Reading a nanobody interface on a CAP domain protein

The starting design is a nanobody that sits against a CAP domain-containing protein from Micrococcales, mainly through its CDR2 and CDR3 loops. Every structure and binding verdict here comes from computation, not experiment.

Target sequence: MLEPTDPARYAALVVSETNELRAGTDSPELTTDVCATEAATARAEQLVGRSELDHAPLDDVIASCAPPGGTAAENLSRAAASPAQVVEAWDGSPGHRANLLDPALTRVGVGCVVDTTTGPEQMLCSQVFLG

Starting nanobody: QVQLQESGGGLVQAGGSLRLSCAASGRTSSTRVMGWFRKAPGKEREFVAAIFLSVGVIYYADSVKGRFAFSRDNAKNTVYLQMNSLKPEDTAVYYCVASDSSMYHIGRPDWYDYWGQGTQVTVSS

Predicted structure:
């Protein structure tokens, strides 16, 4: 697949690739959540240009999105790569893989932004999970 | 390290009330969630209630909603569980729990970093 430069389409493909990975496991399919998507987009925008991608506490996500199980997690990426390659890289990292496959997580939002401040153009994404 | 000390357990008749306290000490500045689990004989540890300390959001297990009330005293690093309309099935050892994590899995016992010693609650019929 040709890689989109449109962050919203890129984010949708990250969700699709995540659910393809989960389909090979016992974990339920994640449904896209508007609140999680807004939170993920805000997170991605806050990280543009930073040298490191640091997680922030997800307290505001709990307050705003009110996940029924009080469960929230986040994966972060900044890369000149396809959505499939991003999910593959997360799957190869134990902490990220744990979030991708956690059966307690039931909803997802991905927000992406183009980051040109660190050299070649890259896609910076936050993937926020709720359950 | 954070230490948690429960108090307030005991024997009470069905329909009665108890108030549990949990005092936190040590390096509490990083603690993000405090809560309660319970364990009855022959059962797995069960989530009861938790508070997200920075935002004040409280979650309850369905089995206790409307009967139990979680509260806190920030000046004393203490949380409380007011247990009303107690039933024999509420009989358990109640544990105070806490976590420093910035990602949240409040229903999972193994997600919590700190556990108190437990306080016995026995509800007679």
């Amino acid at each position: 697949m040709l890689e989109p430069t449109d962050p919203a389409r890129y984010a949708a493909l990250v969700v699709s690739e995540t659910n393809e990975l989960r389909a090979g496991t016992d974990s339920p399919e994640l449904t896209t959540d508007v609140c999680a998507t807004e939170a993920a987009t805000a997170r991605a925008e806050q990280l543009v240009g930073r040298s490191e991608l640091d997680h922030a506490p997800l307290d505001d996500v709990i307050a705003s999105c009110a996940p029924p199980g009080g469960t929230a997690a986040e994966n972060l990426s900044r890369a000149a790569a396809s959505p499939a390659q991003v999910v593959e890289a997360w799957d190869g990292s134990p902490g990220h893989r744990a979030n991708l496959l956690d059966p307690a997580l039931t909803r997802v939002g991905v927000g992406c932004v183009v980051d040109t401040t660190t050299g070649p153009e890259q896609m910076l994404c936050s993937q926020v999970f709720l359950g | 390290q954070v230490q948690l000390q429960e108090s307030g357990g005991g024997l009470v008749q069905a329909g009665g009330s108890l108030r549990l306290s949990c005092a936190a000490s040590g390096r509490t500045s990083s603690t993000r969630v405090m809560g309660w689990f319970r364990k009855a004989p022959g059962k797995e540890r069960e989530f009861v209630a938790a508070i997200f300390l920075s935002v004040g959001v409280i979650y309850y297990a369905d089995s206790v909603k409307g009967r139990f009330a979680f509260s806190r005293d920030n000046a004393k690093n203490t949380v409380y569980l007011q247990m009303n309309s107690l039933k024999p099935e509420d009989t358990a050892v109640y544990y105070c729990v806490a976590s420093d994590s910035s990602m949240y899995h409040i229903g999972r016992p193994d997600w919590y970093d700190y556990w108190g010693q437990g306080t016995q609650v026995t509800v007679s019929s």

Residues are numbered sequentially along each chain, not by an antibody scheme. The binder's CDR2 covers a target helix carrying Asp59, Ile62 and Ala63, and reaches the target loop from Pro67 to Gly70. Its CDR3 lies between the target's His55–Leu58 loop and Thr71–Glu74 strand, hydrogen bonding backbone to backbone with each. From CDR1, Arg32 rests on target Pro57.

Each variant is made from, and compared with, the best design so far, called the reference. Changes are always in the binder.

Q: Met103 in CDR3 packs against target His55, Ala73 and Glu74. What does Met103→Leu do?

A: The variant is predicted to bind much more weakly. Leucine keeps only the contact with target Ala73, and binder Ser102 loses its backbone hydrogen bond to target Leu58. The shorter, branched side chain probably cannot reach as methionine does.

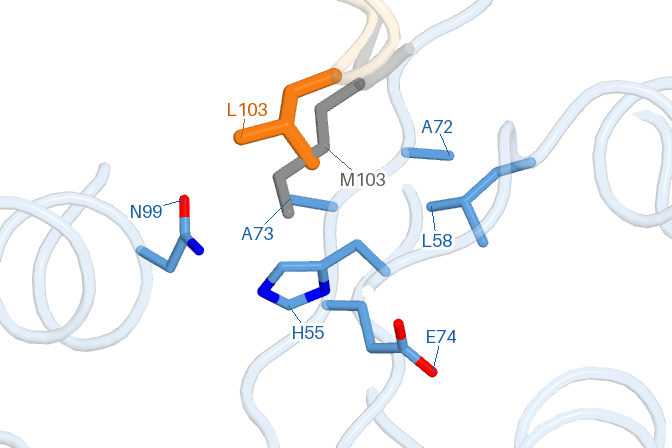
Met103→Leu near target His55, Ala73 and Glu74, with the old side chain gray, the new one orange and target residues blue. The close-ups each come from a single predicted structure, whose polar contacts are dashed; the text follows the consensus of the predictions, so the two can differ.

Q: Ile106 in CDR3 lies against target Gly70. How does Ile106→Thr fare?

A: It underperforms in silico. Threonine still touches Gly70 and adds a hydrogen bond to its backbone, while binder Tyr59 gains contact with target Gly69. The new bond may not repay the loss of nonpolar surface and the cost of taking a hydroxyl out of water.

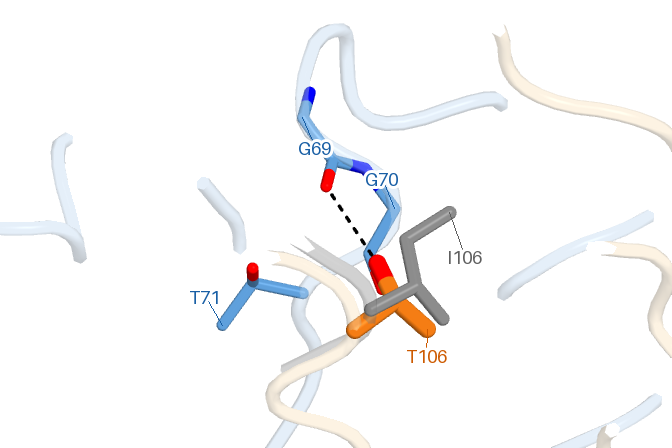
Ile106→Thr beside target Gly69, Gly70 and Thr71.

Q: Val57 in CDR2 rests on Ile62 and Ala63 of the target helix. What follows from Val57→Tyr?

A: The predicted effect is strongly negative. Tyrosine touches target Ala63 and Ala66 and hydrogen bonds to the Ala63 backbone, but leaves Ile62. Binder Tyr59 and Met103 pick up target Gly69 and Leu58, respectively. Despite these additions, a compact side chain seated on Ile62 seems to suit the helix better.

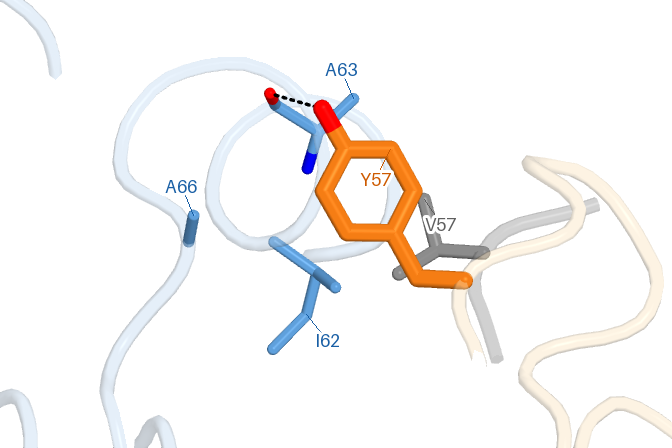
Val57→Tyr with target Ile62, Ala63 and Ala66.

Q: What if Ile106, which covers target Gly70, takes an aromatic ring through Ile106→Tyr?

A: This is a far poorer predicted binder, and no reliable bound arrangement emerges. The ring may be too large for a spot so close to the target backbone. With the threonine result, this suggests a preference for a medium-sized nonpolar residue.

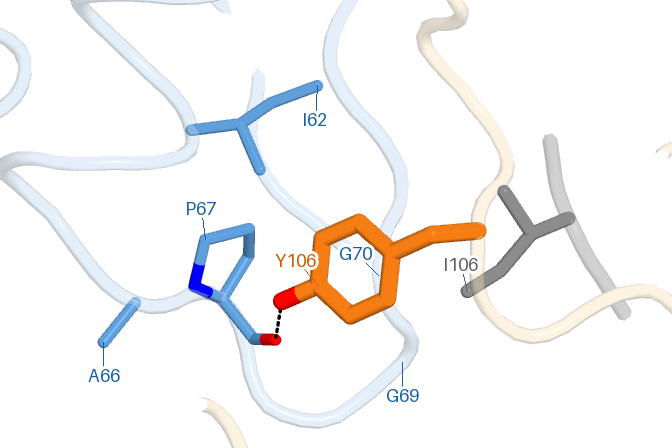
Ile106→Tyr near target Ile62, Pro67, Gly69 and Gly70.

Q: In CDR2, Ser54 hydrogen bonds to target Asp59 and Val55 touches target Asp59 and Ala63. Met103 meets target His55, Ala73 and Glu74. What comes of Ser54→Leu, Val55→Thr and Met103→Leu together?

A: The calculation strongly disfavors the combination and cannot place it on the target with confidence. Leu103 was costly alone and may be responsible again, but this variant cannot separate the changes.

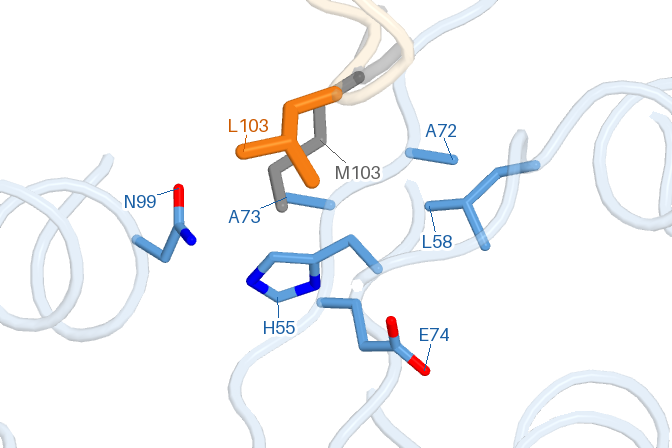
Met103→Leu among target His55, Leu58, Ala73 and Glu74.

Q: Ser54 bonds to target Asp59, while Ser102 touches target Pro57 and pairs with the Leu58 backbone. Binder Tyr104 lies against target Leu58, Asp59 and Ile62, and hydrogen bonds to Asp59 and the Ala72 backbone. How about Ser54→Gly, Ser102→Gly and Tyr104→Gln?

A: Predicted binding is much weaker, with no trustworthy model of the complex. Losing the tyrosine ring could leave a gap, and glycines could loosen the loops, but neither explanation is tested alone.

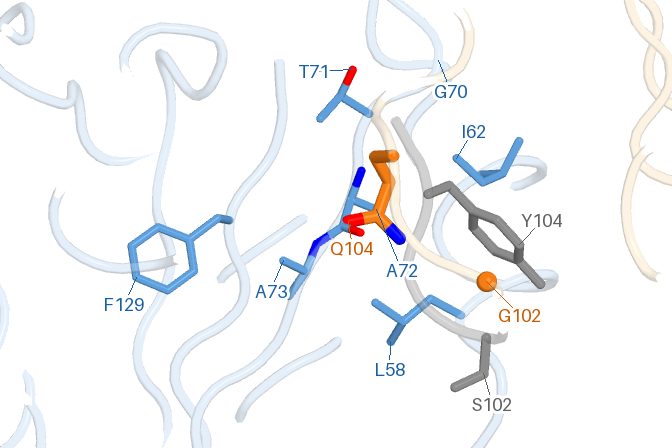
Tyr104→Gln and Ser102→Gly laid onto the earlier design's pose, near target Leu58, Ile62 and Ala72.

Q: Met103 reaches target His55, Ala73 and Glu74. What does Met103→Gln do?

A: The variant is predicted to bind more tightly and becomes the reference. Glutamine stays against target Ala73 and forms hydrogen bonds to target Asn99 and the Glu74 backbone. It has roughly methionine's reach, and its amide tip appears to suit the polar groups at the end of this site.

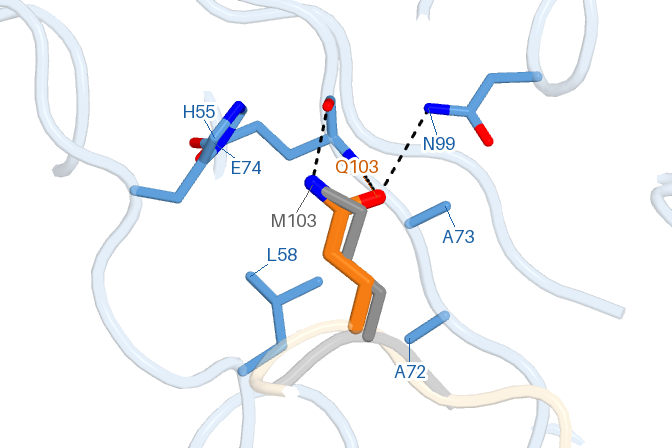
Met103→Gln with target His55, Ala73, Glu74 and Asn99.

Q: Val55 touches target Asp59 and Ala63, Ser102 meets target Pro57 and Leu58, and His105 in CDR3 rests on target Thr71. What is the effect of Val55→Thr, Ser102→Tyr and His105→Ser?

A: The set underperforms badly in silico. Tyr102 spreads over target His55, Ala56 and Pro57 and keeps the backbone bond, but Thr55 loses target Ala63, and Ser105 only grazes target Thr71 and Asp102. Binder Phe52 slips off target Gly70 and binder Val57 off target Ile62, which binder Tyr59 now touches. The scattered losses may outweigh the gains, though no single change can be blamed.

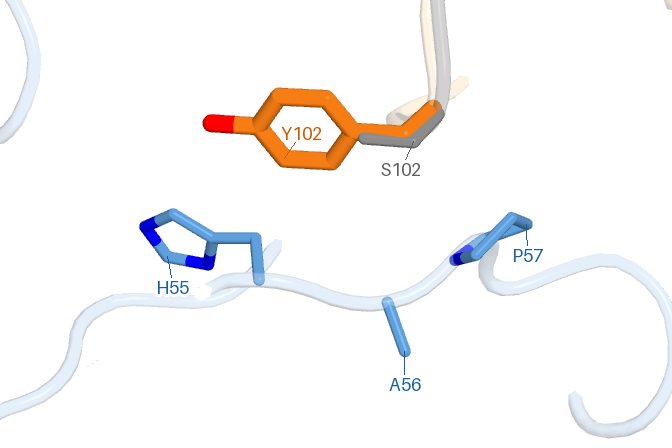
Ser102→Tyr beside target His55, Ala56 and Pro57.

Q: Phe52 in CDR2 spans target Ile62 and Gly70 in the reference. Where does Phe52→Ile lead?

A: It gives a much poorer predicted binder. Isoleucine reaches only Ile62. Binder Val57 also loses target Ala63, and binder Tyr59 no longer packs against target Pro67. The broad ring probably bridges the target's helix and loop while supporting its CDR2 neighbours.

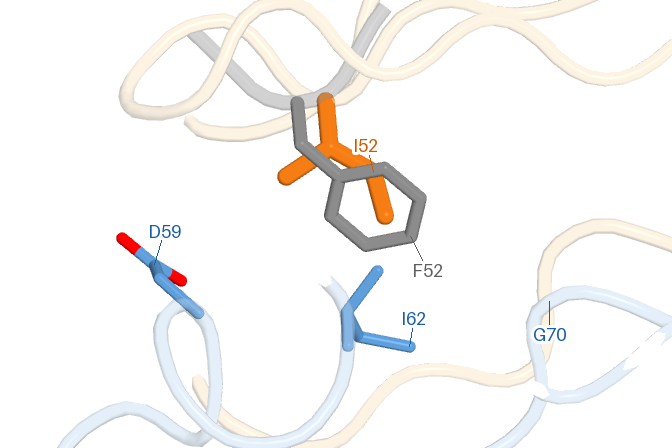
Phe52→Ile with target Asp59, Ile62 and Gly70.

Q: Gln103 touches target Ala73 and bonds to target Asn99 and the Glu74 backbone. How does Gln103→Tyr compare?

A: The calculation disfavors it. Tyrosine merely brushes target Leu58, Ala72 and Ala73, and the hydrogen bonds are gone. Taken with leucine, this suggests a site that suits a long, slender, flexible side chain.

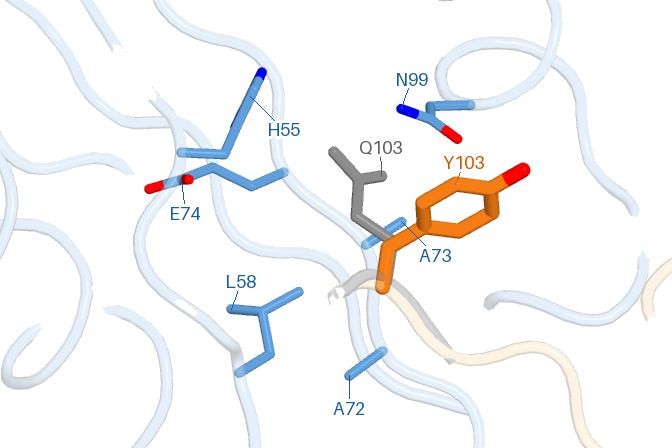
Gln103→Tyr near target Leu58, Ala72, Ala73, Glu74 and Asn99.

Q: Ser54 touches target Asp59 and hydrogen bonds to it. What happens with Ser54→Leu alone?

A: Predicted binding is essentially unchanged, and the reference stays. Leucine lies against Asp59 without the hydrogen bond. That bond may be worth little, or the packing may replace it. Leu54 thus seems an unlikely cause of the earlier combination's poor showing, though the background differs.

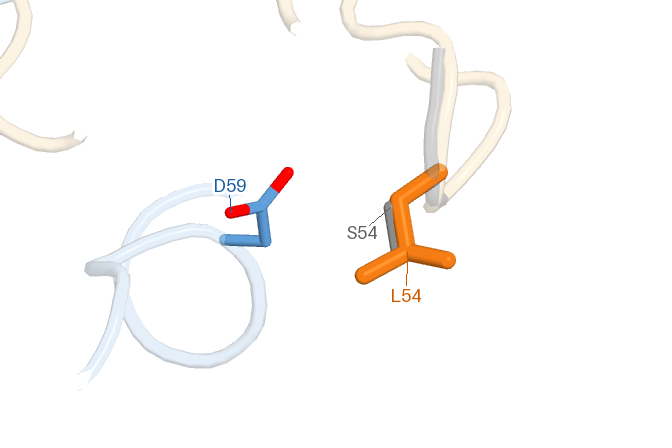
Ser54→Leu beside target Asp59.

Q: Ser102 touches target Pro57 and pairs with the Leu58 backbone. What does Ser102→Ile bring?

A: The predicted effect is positive, and this variant is the new reference. Isoleucine keeps both interactions and adds packing against target His55. It likely buries more surface against the histidine and proline rings without disturbing the backbone pairing.

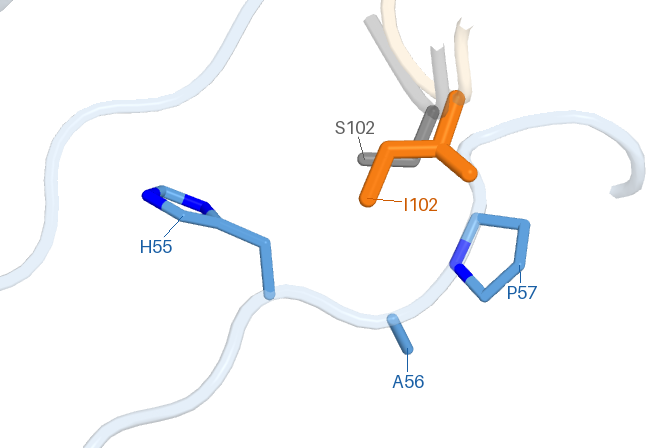
Ser102→Ile with target His55, Ala56 and Pro57.

Q: Phe52 contacts target Ile62 and Gly70, Tyr104 meets target Leu58, Asp59, Ile62 and Ala72, and His105 lies on target Thr71. What results from Phe52→Tyr, Tyr104→Lys and His105→Gln?

A: The variant is predicted to bind far more weakly, and its position on the target is uncertain. Lysine might pair with Asp59, but would hardly reproduce a ring's fit against Leu58 and Ile62. The other changes could contribute too.

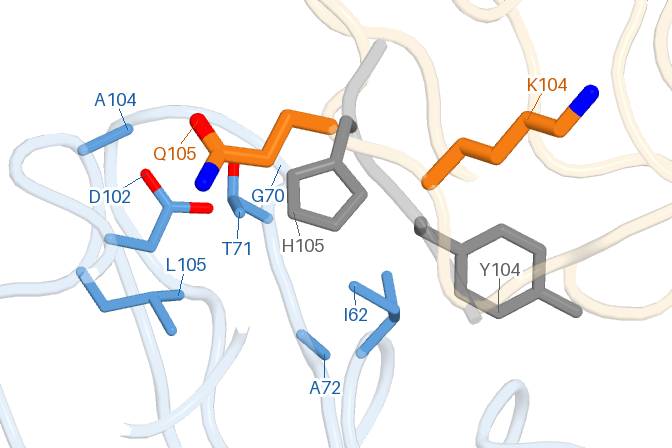
Tyr104→Lys and His105→Gln laid onto the earlier design's pose, near target Ile62, Thr71, Ala72 and Asp102.

Q: Val57 sits on target Ile62 and Ala63, Tyr104 packs on target Leu58 and Ile62 while bonding to Asp59, and His105 touches target Thr71. How do Val57→Thr, Tyr104→Phe and His105→Asp fare?

A: They are heavily disfavored by the calculation, which finds no convincing bound arrangement. Phenylalanine lacks the hydroxyl to bond with Asp59, aspartate brings negative charge near target Asp102, and threonine puts polarity on a nonpolar patch. Any of these could matter.

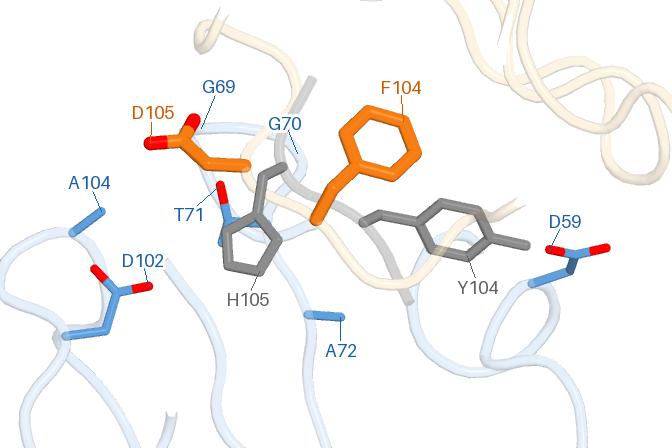
Tyr104→Phe and His105→Asp laid onto the earlier design's pose, near target Asp59, Thr71 and Asp102.

Q: His105 touches target Thr71, while Gly107 and Trp111, also in CDR3, make no lasting target contact. What do His105→Arg, Gly107→Arg and Trp111→Phe do?

A: Together they outperform the reference in silico and replace it. Arg105 forms a salt bridge with target Asp102 and a hydrogen bond to target Asn99. Arg107 lies against target Gly69 and bonds to the backbone of Pro68 and Gly69. Phe111 stays out of steady contact, and binder Gln103 gains packing on target Glu74. The arginines plausibly help by reaching an acidic side chain and exposed carbonyls, but the credit belongs to the set.

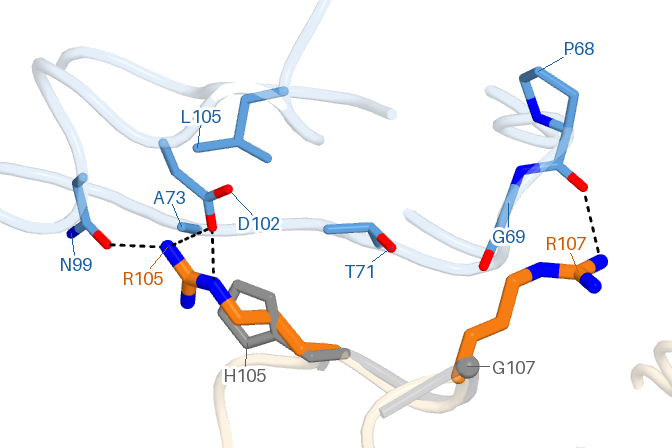
His105→Arg and Gly107→Arg with target Pro68, Gly69, Asn99 and Asp102.

Q: In this reference, Arg32 rests on target Pro57 and forms a salt bridge with target Asp59. What about Arg32→Val?

A: Predicted binding weakens. Valine makes no steady contact with the target. Binder Ile102 also loses target Pro57 and its backbone bond to Leu58, and binder Gln103 loses its packing on Leu58. Arg32 appears both to complement Asp59 and to help seat CDR3.

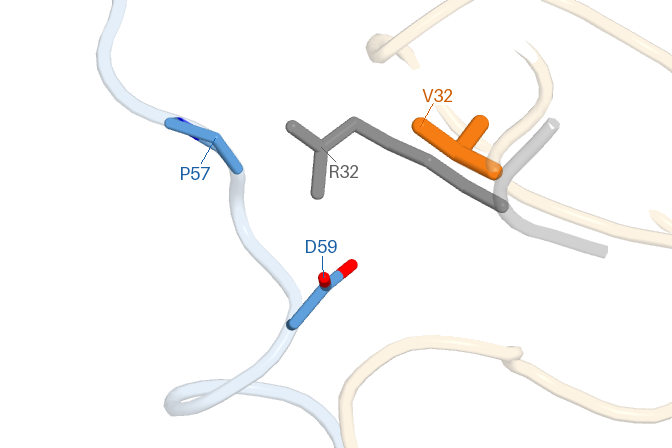
Arg32→Val near target Pro57 and Asp59.

Q: Arg105 bonds to target Asn99 and pairs with target Asp102. What does Arg105→Leu do?

A: The predicted effect is sharply negative. Leucine rests on target Thr71 and makes neither polar interaction. This single change supports the inference that arginine's reach and charge matter here, though it does not measure arginine's advantage over histidine.

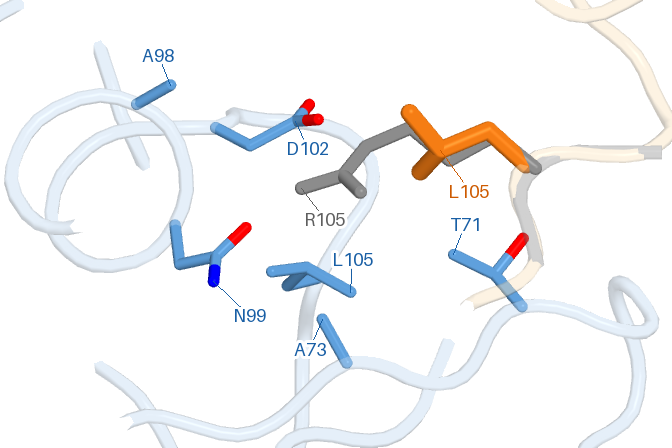
Arg105→Leu with target Thr71, Asn99 and Asp102.

The best design overall carries Ser102→Ile, Met103→Gln, His105→Arg, Gly107→Arg and Trp111→Phe. It is predicted to bind much more tightly than the start, with a confidently modelled interface.

Final nanobody: QVQLQESGGGLVQAGGSLRLSCAASGRTSSTRVMGWFRKAPGKEREFVAAIFLSVGVIYYADSVKGRFAFSRDNAKNTVYLQMNSLKPEDTAVYYCVASDSIQYRIRRPDFYDYWGQGTQVTVSS

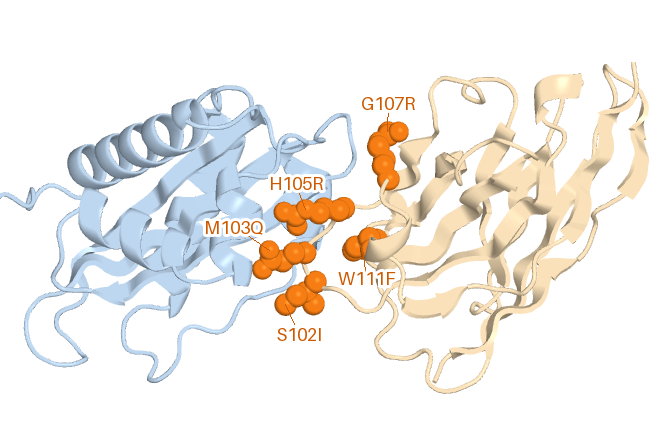
The whole final complex, with the target pale blue, the binder pale orange and side chains that differ from the start as orange spheres.

What the predictions favor is a close-fitting nonpolar centre with long polar side chains around it. Over the target's Ile62 helix, they favor the binder's aromatic Phe52 and compact Val57. Binder Val55 and Tyr59 also make contact, and position 54 accepts serine or leucine. Binder Tyr104 looks central, since every variant replacing it fares badly, although it is never changed alone.

In CDR3, the calculations prefer a nonpolar isoleucine at 102, against target His55 and Pro57, and another at 106, over target Gly70. Position 103 favors slender, polar glutamine, which in the final model bonds to target His55 and the Glu74 backbone. Positive charge suits the acidic residues: binder Arg32 pairs with target Asp59, and binder Arg105 and the unchanged Arg108 with target Asp102. Binder Arg107 engages the target's Pro68–Gly69 backbone, though its own contribution is untested.

The predictions argue against tyrosine at binder positions 57, 103 and 106, leucine at 103, threonine at 106, isoleucine at 52, and nonpolar replacements for Arg32 or Arg105. An added hydrogen bond does not by itself improve predicted binding when existing packing is given up for it.